# Reading the interface between a minibinder and RecX

The target, regulatory protein RecX from Emcibacteraceae (possibly one domain of it): MQNSRDFQEIKRTQDSQQRRKIQEISRDYLRNATYRYLERYATSEANLRKVLLNKVARRTREVPVSPETMQEISCWIDEIIATCRKMGMVDDRFYAESRARTLIRRGNSRLKIFQKLRAKGLSIALIEEVLADLQEEMADPELVAAIKYVRRRRFGPFSGVQTDEQQTQKQMAAMARAGFSYDMAQKVLGASRETLEDLLYASSAMGPSS

The starting design, a helical minibinder of 78 residues: MTIEEKYEKIKELMREIQTLANKVYRMMKEQGLDEEAKELRKSFRNFYKTVFEIGEPVVEIYEKFLEYLKELEEELNS

Predicted starting complex, target first:
């Protein structure tokens, strides 16, 4: 019968695909997975390692491999990452700088940026160095972030209406939860829209704007 | 130019390439040039593949020669 024949062919094809997945856990597979990831995403070394290990885990879920094979795969991943680092394809310092700039422009506090970079496996020392260098390069990155946060949330001077004391307290609490200091939140929520927009313009004139 | 200066230049160029490639990709997407953006990503992947394939044997040669020299140093110190 035609259906029986088609069913057996589908079953044979599925078995062949499963075997190819197992056979494809090779250095070449991991290299190509690396290129495909890097074409789309900037990343840290630690995050790239996690991505590659997750791809291996998905392929070995149904067919476990020996601890010796897993150790060999882990060594291949480490060698691939080392080559990427040495050729500049992955650069934790550059990633941290670029990511931090983007996060500032999106209105993230220094505390929030620190937490997000730590989640990508970047060291405390590197993050502190990057944020310190950005502080020297930008006039006041925390102020820029706070203004952009308030504008995005339509708080205070960006609400279009006069905020009462209860709304101001809620907005102060929201800014505290976002990682902004009381002094910074009070400064930004208490300023005029024109003053804040002038500060953003002055900050843009000191360096390239996005 | 020394080898170290060329190496630092390569890293600098890579940073510039990554920055510009991301900028150009975003511009293409904003202009609705989805197929061109897709071709850019494919070209970028092929660029990374080429850089990696050239770099991997160079790194191996350097590491093997360094290991050889370290073994000689150990023998001369014993």
């Amino acid at each position: 019968m035609q259906n029986s024949r088609d069913f057996q062919e589908i079953k044979r094809t599925q078995d062949s695909q499963q075997r190819r997945k197992i056979q494809e856990i090779s250095r070449d597979y991991l290299r190509n997975a690396t290129y495909r990831y890097l074409e789309r995403y900037a990343t840290s070394e630690a995050n790239l390692r996690k991505v590659l290990l997750n791809k291996v885990a998905r392929r070995t879920r149904e067919v476990p491999v020996s601890p010796e094979t897993m150790q060999e795969i882990s060594c291949w991943i480490d060698e691939i990452i080392a080559t990427c680092r040495k050729m500049g394809m992955v650069d934790d310092r550059f990633y941290a700088e670029s990511r931090a700039r983007t996060l500032i422009r999106r209105g993230n506090s220094r505390l929030k940026i620190f937490q997000k970079l730590r989640a990508k496996g970047l060291s405390i020392a590197l993050i502190e160095e990057v944020l310190a260098d950005l502080q020297e390069e930008m006039a006041d990155p925390e102020l820029v972030a706070a203004i952009k946060y308030v504008r995005r949330r339509r708080f205070g001077p960006f609400s279009g209406v006069q905020t009462d004391e209860q709304q101001t307290q809620k907005q102060m609490a929201a800014m505290a939860r976002a990682g902004f200091s009381y002094d910074m939140a009070q400064k930004v929520l208490g300023a005029s829209r024109e003053t804040l927009e002038d500060l953003l313009y002055a900050s843009s004139a000191m360096g390239p704007s996005s | 130019m020394t080898i170290e200066e060329k190496y630092e230049k390569i890293k600098e160029l890579m940073r510039e390439i990554q920055t510009l490639a991301n900028k150009v990709y975003r511009m293409m997407k904003e202009q609705g040039l989805d197929e061109e953006a897709k071709e850019l990503r494919k070209s970028f992947r092929n660029f990374y593949k080429t850089v990696f394939e050239i770099g991997e044997p160079v790194v191996e040669i350097y590491e093997k020669f360094l290991e050889y020299l370290k073994e000689l140093e150990e023998e001369l110190n014993s």

The site on RecX is mostly helical. One stretch presents Arg31, Tyr35, Arg36, Leu38, Glu39 and Arg40, mixing charges with nonpolar surface. Another runs from Ile80 through Lys86 and Met87 into a loop carrying Gly88 and Met89, with Phe94 beyond. The binder's second helix spans both stretches, while its first lies against the loop.

Each design makes one swap in the binder and is compared with the best design so far. Every structure and binding outcome here is computed, and nothing has been measured.

## 1. Design p.Lys49Ser

Problem: Is p.Lys49Ser predicted to reduce the binder's affinity for the target?

Solution: Yes, predicted affinity decreases, so Lys49 stays. On the binder's second helix, both lysine and serine touch the target's Tyr35. Lysine's long carbon chain may cover the ring better, and serine is also less suited to a helix.

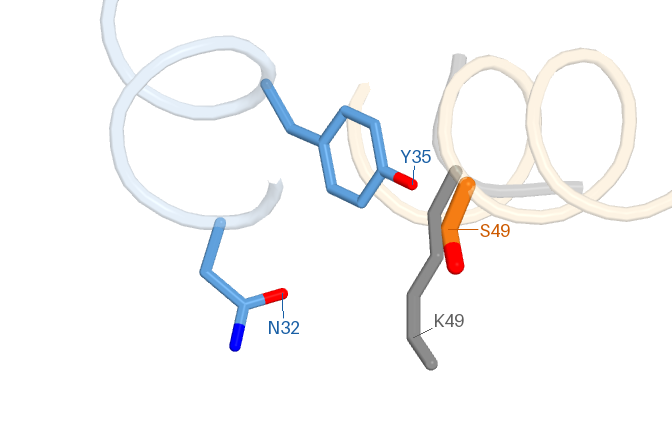
The p.Lys49Ser swap near the target's Asn32 and Tyr35, with the old side chain in gray, the new one in orange and target residues in blue. Each close-up shows one of several predicted models, with close polar atoms joined by dashes; the discussion ignores those that don't recur across predictions.

## 2. Design p.Arg41Phe

Problem: In the prediction, does p.Arg41Phe help or hurt?

Solution: It hurts, and the swap is dropped. The binder's Arg41, on the second helix, rests against the target's Arg40, putting two positive charges close together. Phenylalanine keeps the contact and removes that apparent repulsion, so the contacts alone don't explain the loss.

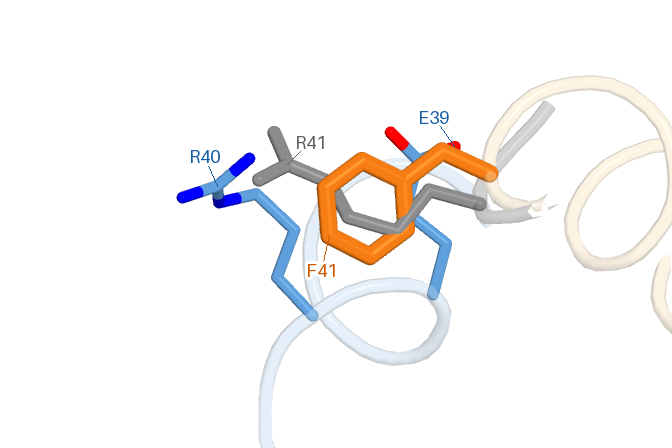
The p.Arg41Phe swap beside the target's Glu39 and Arg40.

## 3. Design p.Glu53Asp

Problem: Claim: p.Glu53Asp makes a better predicted binder than the best design so far. Agree or disagree?

Solution: Disagree; it's about equal, and Glu53 remains. This second-helix glutamate has no lasting contact with RecX, whereas the shorter aspartate forms a salt bridge with the target's Arg31. The pairing may add little because the binder's Glu56 already engages that arginine.

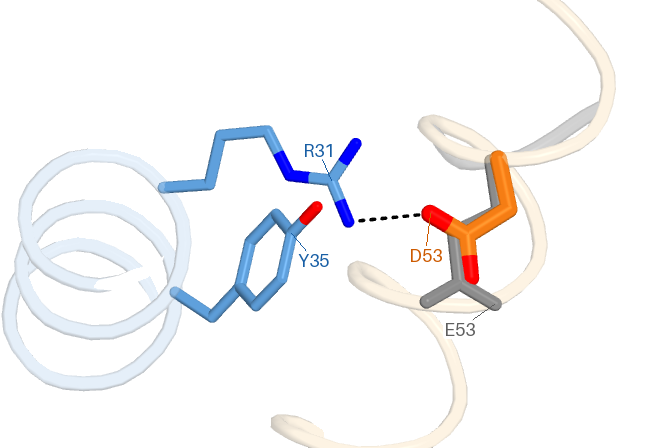
The p.Glu53Asp swap with the target's Arg31 and Tyr35.

## 4. Design p.Asn22Phe

Problem: Is the p.Asn22Phe variant predicted to be the better binder here?

Solution: Yes, it is predicted better and becomes the best design so far. Asn22, on the binder's first helix, makes no consistent contact. Phenylalanine reaches the target's Arg40 and the adjoining loop residues Tyr41 and Ala42. A broad, nonpolar ring probably buries surface here that the small polar amide leaves uncovered.

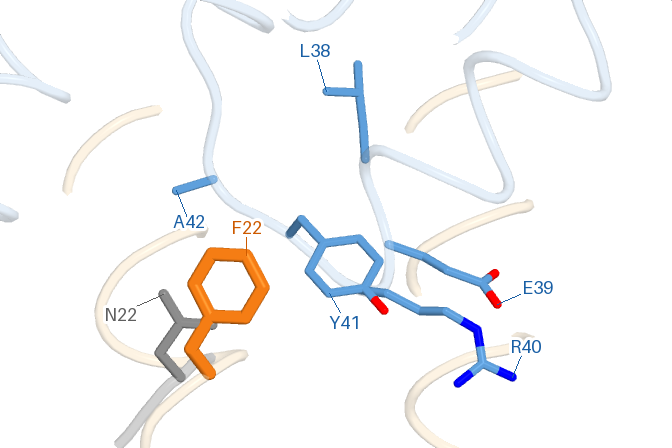
The p.Asn22Phe swap alongside the target's Arg40, Tyr41 and Ala42.

## 5. Design p.Arg41Tyr

Problem: Is p.Arg41Tyr expected to weaken or strengthen binding to the target?

Solution: It weakens predicted binding, so the arginine stays. Tyrosine touches the target's Glu39 as well as Arg40 and removes the like-charge pairing, yet it loses out, as phenylalanine does. Perhaps arginine's flexible, charged side chain suits this polar patch better than a rigid ring.

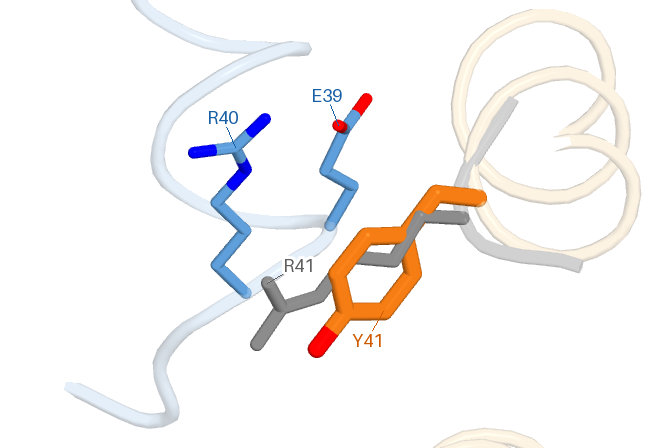
The p.Arg41Tyr swap next to the target's Glu39 and Arg40.

## 6. Design p.Phe44His

Problem: Going by the prediction, should p.Phe44His go into an affinity-maturation round?

Solution: It's optional; predicted binding seems unaffected, and Phe44 is kept. Either ring lies against the target's Glu39 from the second helix, which suggests that a smaller, more polar ring can do the same job. Elsewhere, the binder's Gln18 loses its hydrogen bond to the backbone of the target's Met89, with no evident net cost.

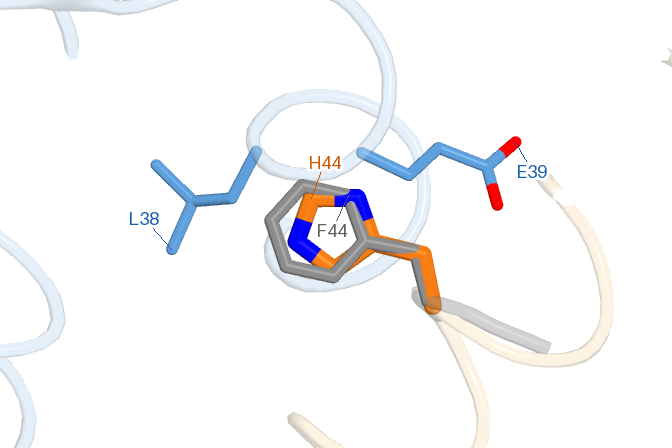
The p.Phe44His swap near the target's Leu38 and Glu39.

## 7. Design p.Phe52Trp

Problem: Does p.Phe52Trp reduce the binder's computed affinity for the target?

Solution: Yes, computed affinity falls, and the swap is discarded. Phe52, on the second helix, nestles among the target's Arg31, Tyr35, Ile80, Thr83, Cys84 and Met89. Tryptophan keeps these neighbors except Cys84.

Other contacts shift too. The binder's Tyr48 leaves the target's Glu39, its Glu56 switches salt-bridge partner from Arg31 to Arg27, and its Val59 meets Met87. The larger ring may be too bulky for the pocket, nudging the binder out of place.

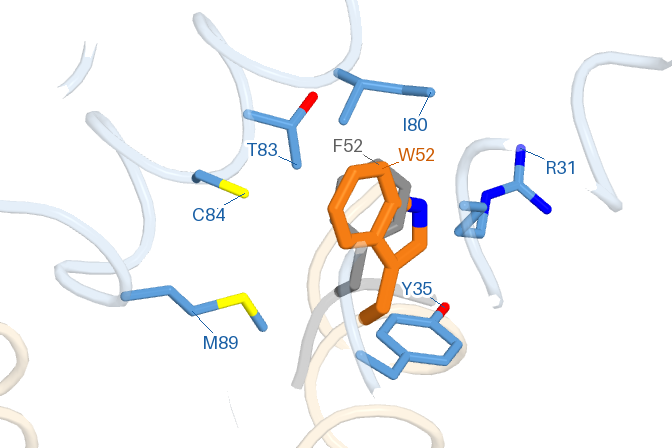
The p.Phe52Trp swap among the target's Arg31, Tyr35, Ile80, Thr83, Cys84 and Met89.

## 8. Design p.Arg41Ser

Problem: Does p.Arg41Ser help or hurt modelled binding?

Solution: It hurts badly in the model and is not kept. With serine replacing the arginine that leans on the target's Arg40, the binder cannot be placed reliably, so there are no new contacts to interpret. Taken with the aromatic swaps, this suggests that both reach and arginine's particular chemistry matter here.

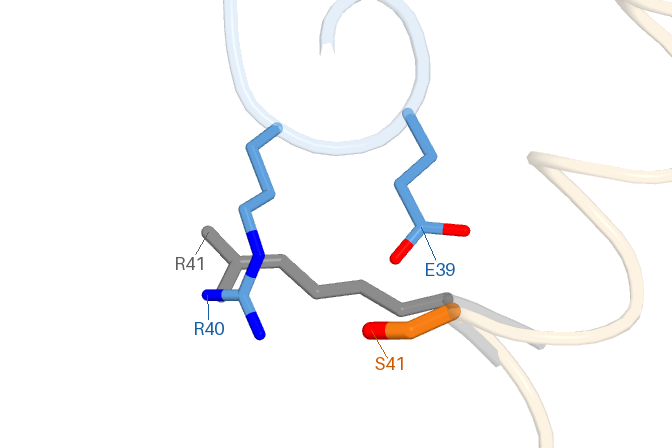
The p.Arg41Ser variant laid onto the earlier design's pose, with the target's Glu39 and Arg40.

## 9. Design p.Tyr48His

Problem: Claim: p.Tyr48His is predicted to bind better than the best design so far. Agree or disagree?

Solution: Disagree; the prediction is about level, so Tyr48 remains. From the middle of the second helix, tyrosine touches the target's Tyr35, Leu38, Glu39 and Met89. Histidine gives up Glu39 but retains the nonpolar partners, which may be the ones that matter.

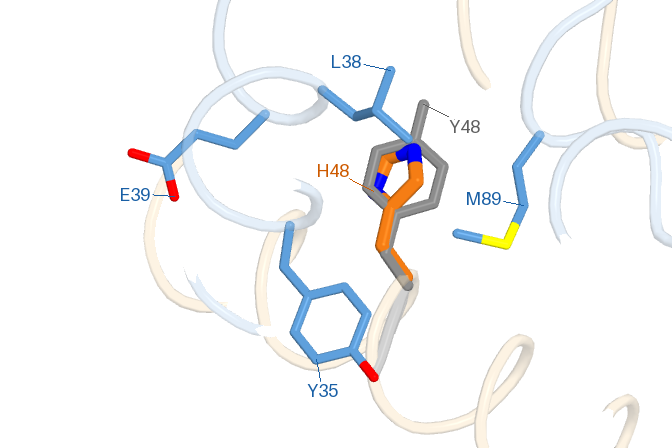
The p.Tyr48His swap with the target's Tyr35, Leu38, Glu39 and Met89.

## 10. Design p.Lys11Val

Problem: Is the p.Lys11Val variant predicted to be the better binder?

Solution: No, it is predicted comparable and is set aside. Lys11, on the first helix, only grazes the target's Arg85 and Lys86, and the shorter valine has no persistent contact. So marginal an interaction probably contributes little in either direction.

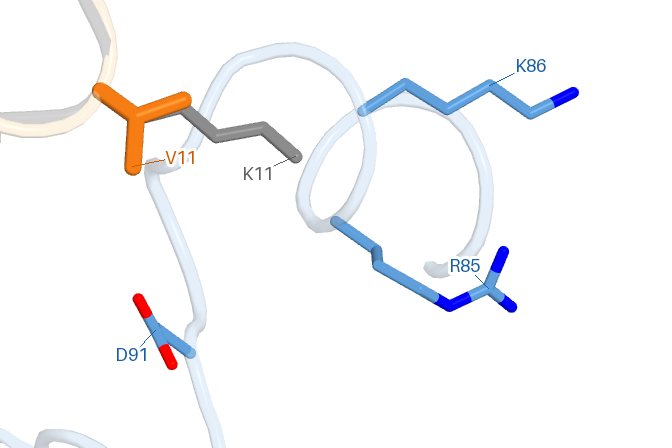
The p.Lys11Val swap near the target's Arg85, Lys86 and Asp91.

## 11. Design p.Met14Phe

Problem: Does p.Met14Phe weaken or strengthen predicted binding?

Solution: It greatly strengthens predicted binding and is carried forward alongside Phe22. On the first helix, both methionine and phenylalanine lie against the target's loop at Gly88 and Met89. Glycine has no side chain, so a flat ring may fit especially closely there.

The surrounding interface also adjusts. The binder's Ile10 now touches the target's Met87, its Gln18 meets Ala42, and its Tyr48 hydrogen-bonds to the backbone of Leu38. Meanwhile, the binder's Tyr7 and Gln18 lose their hydrogen bonds to the backbone of Lys86 and Met89, and its Glu56 loses the salt bridge with Arg31. Snugger packing plausibly outweighs those polar losses.

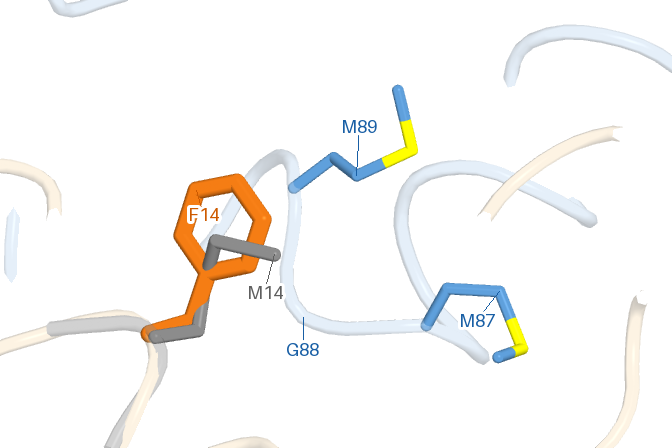
The p.Met14Phe swap beside the target's Met87, Gly88 and Met89.

## 12. Design p.Glu30Arg

Problem: On predicted binding, does p.Glu30Arg belong in an affinity-maturation round?

Solution: It's optional; binding seems unchanged in the model, and Glu30 stays. Neither side chain holds a contact with RecX from this spot on the first helix, which probably explains why even a charge reversal goes unnoticed.

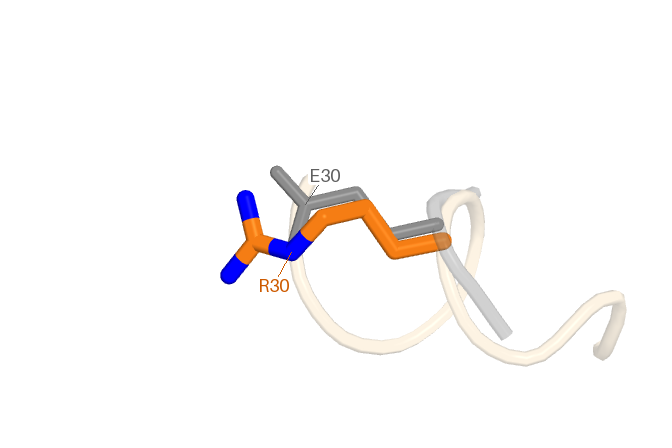
The p.Glu30Arg swap, with no target residue close enough to be drawn.

## 13. Design p.Phe22Thr

Problem: Is p.Phe22Thr expected to reduce the binder's affinity for the target?

Solution: Yes, predicted affinity drops sharply, so Phe22 is retained. Threonine loses the ring's hold on the target's Arg40, Tyr41 and Ala42. The binder's Ile10 also leaves Met87, and the hydrogen bonds from its Tyr48 to Leu38 and its Gly55 to Lys86 disappear.

The binder's Tyr7 regains its hydrogen bond to the target's Lys86, Val59 touches that lysine, and Glu56 pairs with Arg31 again, but these evidently don't compensate. Like asparagine, threonine seems too small and polar to anchor this end of the helix.

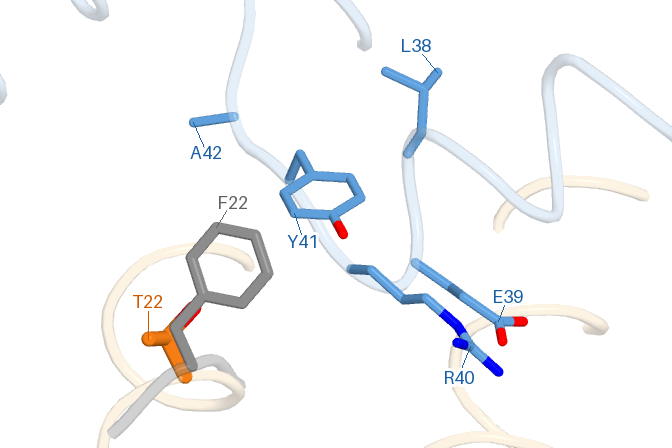
The p.Phe22Thr swap alongside the target's Arg40, Tyr41 and Ala42.

## 14. Design p.Phe52Ala

Problem: Is p.Phe52Ala predicted to help or hurt?

Solution: Neither, and Phe52 is kept. Alanine still touches the target's Tyr35 and Met89 but loses Arg31, Ile80, Thr83 and Cys84. The contacts don't explain why that costs so little. Set beside tryptophan, it suggests that overfilling this pocket matters more than underfilling it, at least once Phe14 and Phe22 are present.

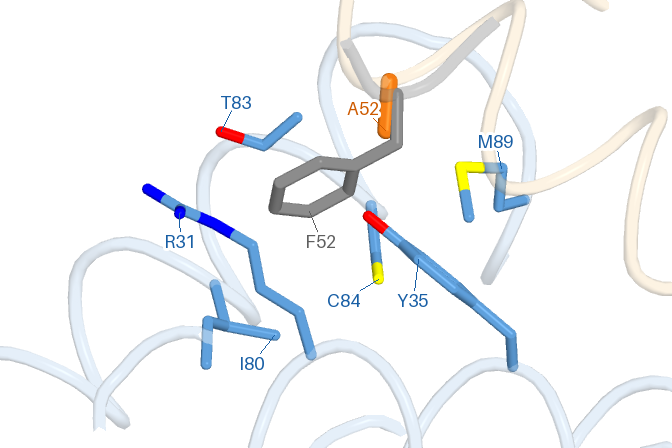
The p.Phe52Ala swap among the target's Arg31, Tyr35, Ile80, Thr83, Cys84 and Met89.

## 15. Design p.Gln18Lys

Problem: Claim: p.Gln18Lys improves computed binding over the best design so far. Agree or disagree?

Solution: Disagree; it computes about the same, so Gln18 stays. This first-helix glutamine touches the target's Ala42. Lysine instead hydrogen-bonds to the backbone of Gly88 and Met89 and lies against Met89 and Phe94, while the binder's Arg45 is no longer crowded by the like charge of the target's Arg36. The cost of drawing a charged group out of water may offset those gains.

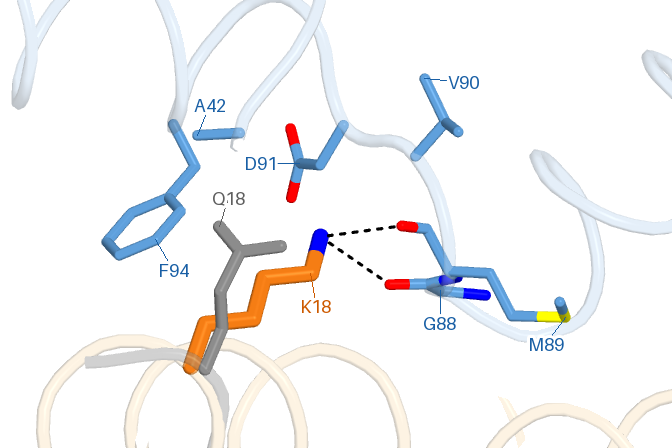
The p.Gln18Lys swap with the target's Ala42, Gly88, Met89 and Phe94.

## What RecX wants from a binder

The best design overall is p.Met14Phe/p.Asn22Phe, predicted to bind far better than the start, with a confidently modelled interface.

Its sequence: MTIEEKYEKIKELFREIQTLAFKVYRMMKEQGLDEEAKELRKSFRNFYKTVFEIGEPVVEIYEKFLEYLKELEEELNS

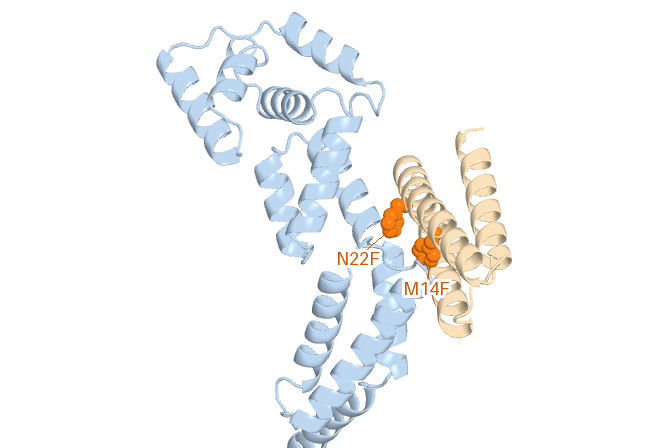
The whole final complex, with the target in pale blue, the binder in pale orange and the side chains that differ from the start as orange spheres.

The predictions favor two aromatic anchors on the binder's first helix: Phe14 against the target's Gly88 and Met89, and Phe22 against its Arg40, Tyr41 and Ala42. On the second helix they favor long, positively charged side chains, with Lys49 over the target's Tyr35 and Arg41 beside its Arg40, despite the like charge.

The binder's positions 44, 48 and 52 also line the interface but look more forgiving, accepting histidine at the first two and alanine at the last. Its Arg15 and Arg45 form salt bridges with the target's Asp91 and Glu39, though no swap tests their value. The swaps at binder positions 11, 18, 30 and 53 make little predicted difference, even when they add polar bonds.

In the binder, the predictions argue against small polar residues at 22, serine at 41 or 49, phenylalanine or tyrosine at 41, and the extra bulk of tryptophan at 52.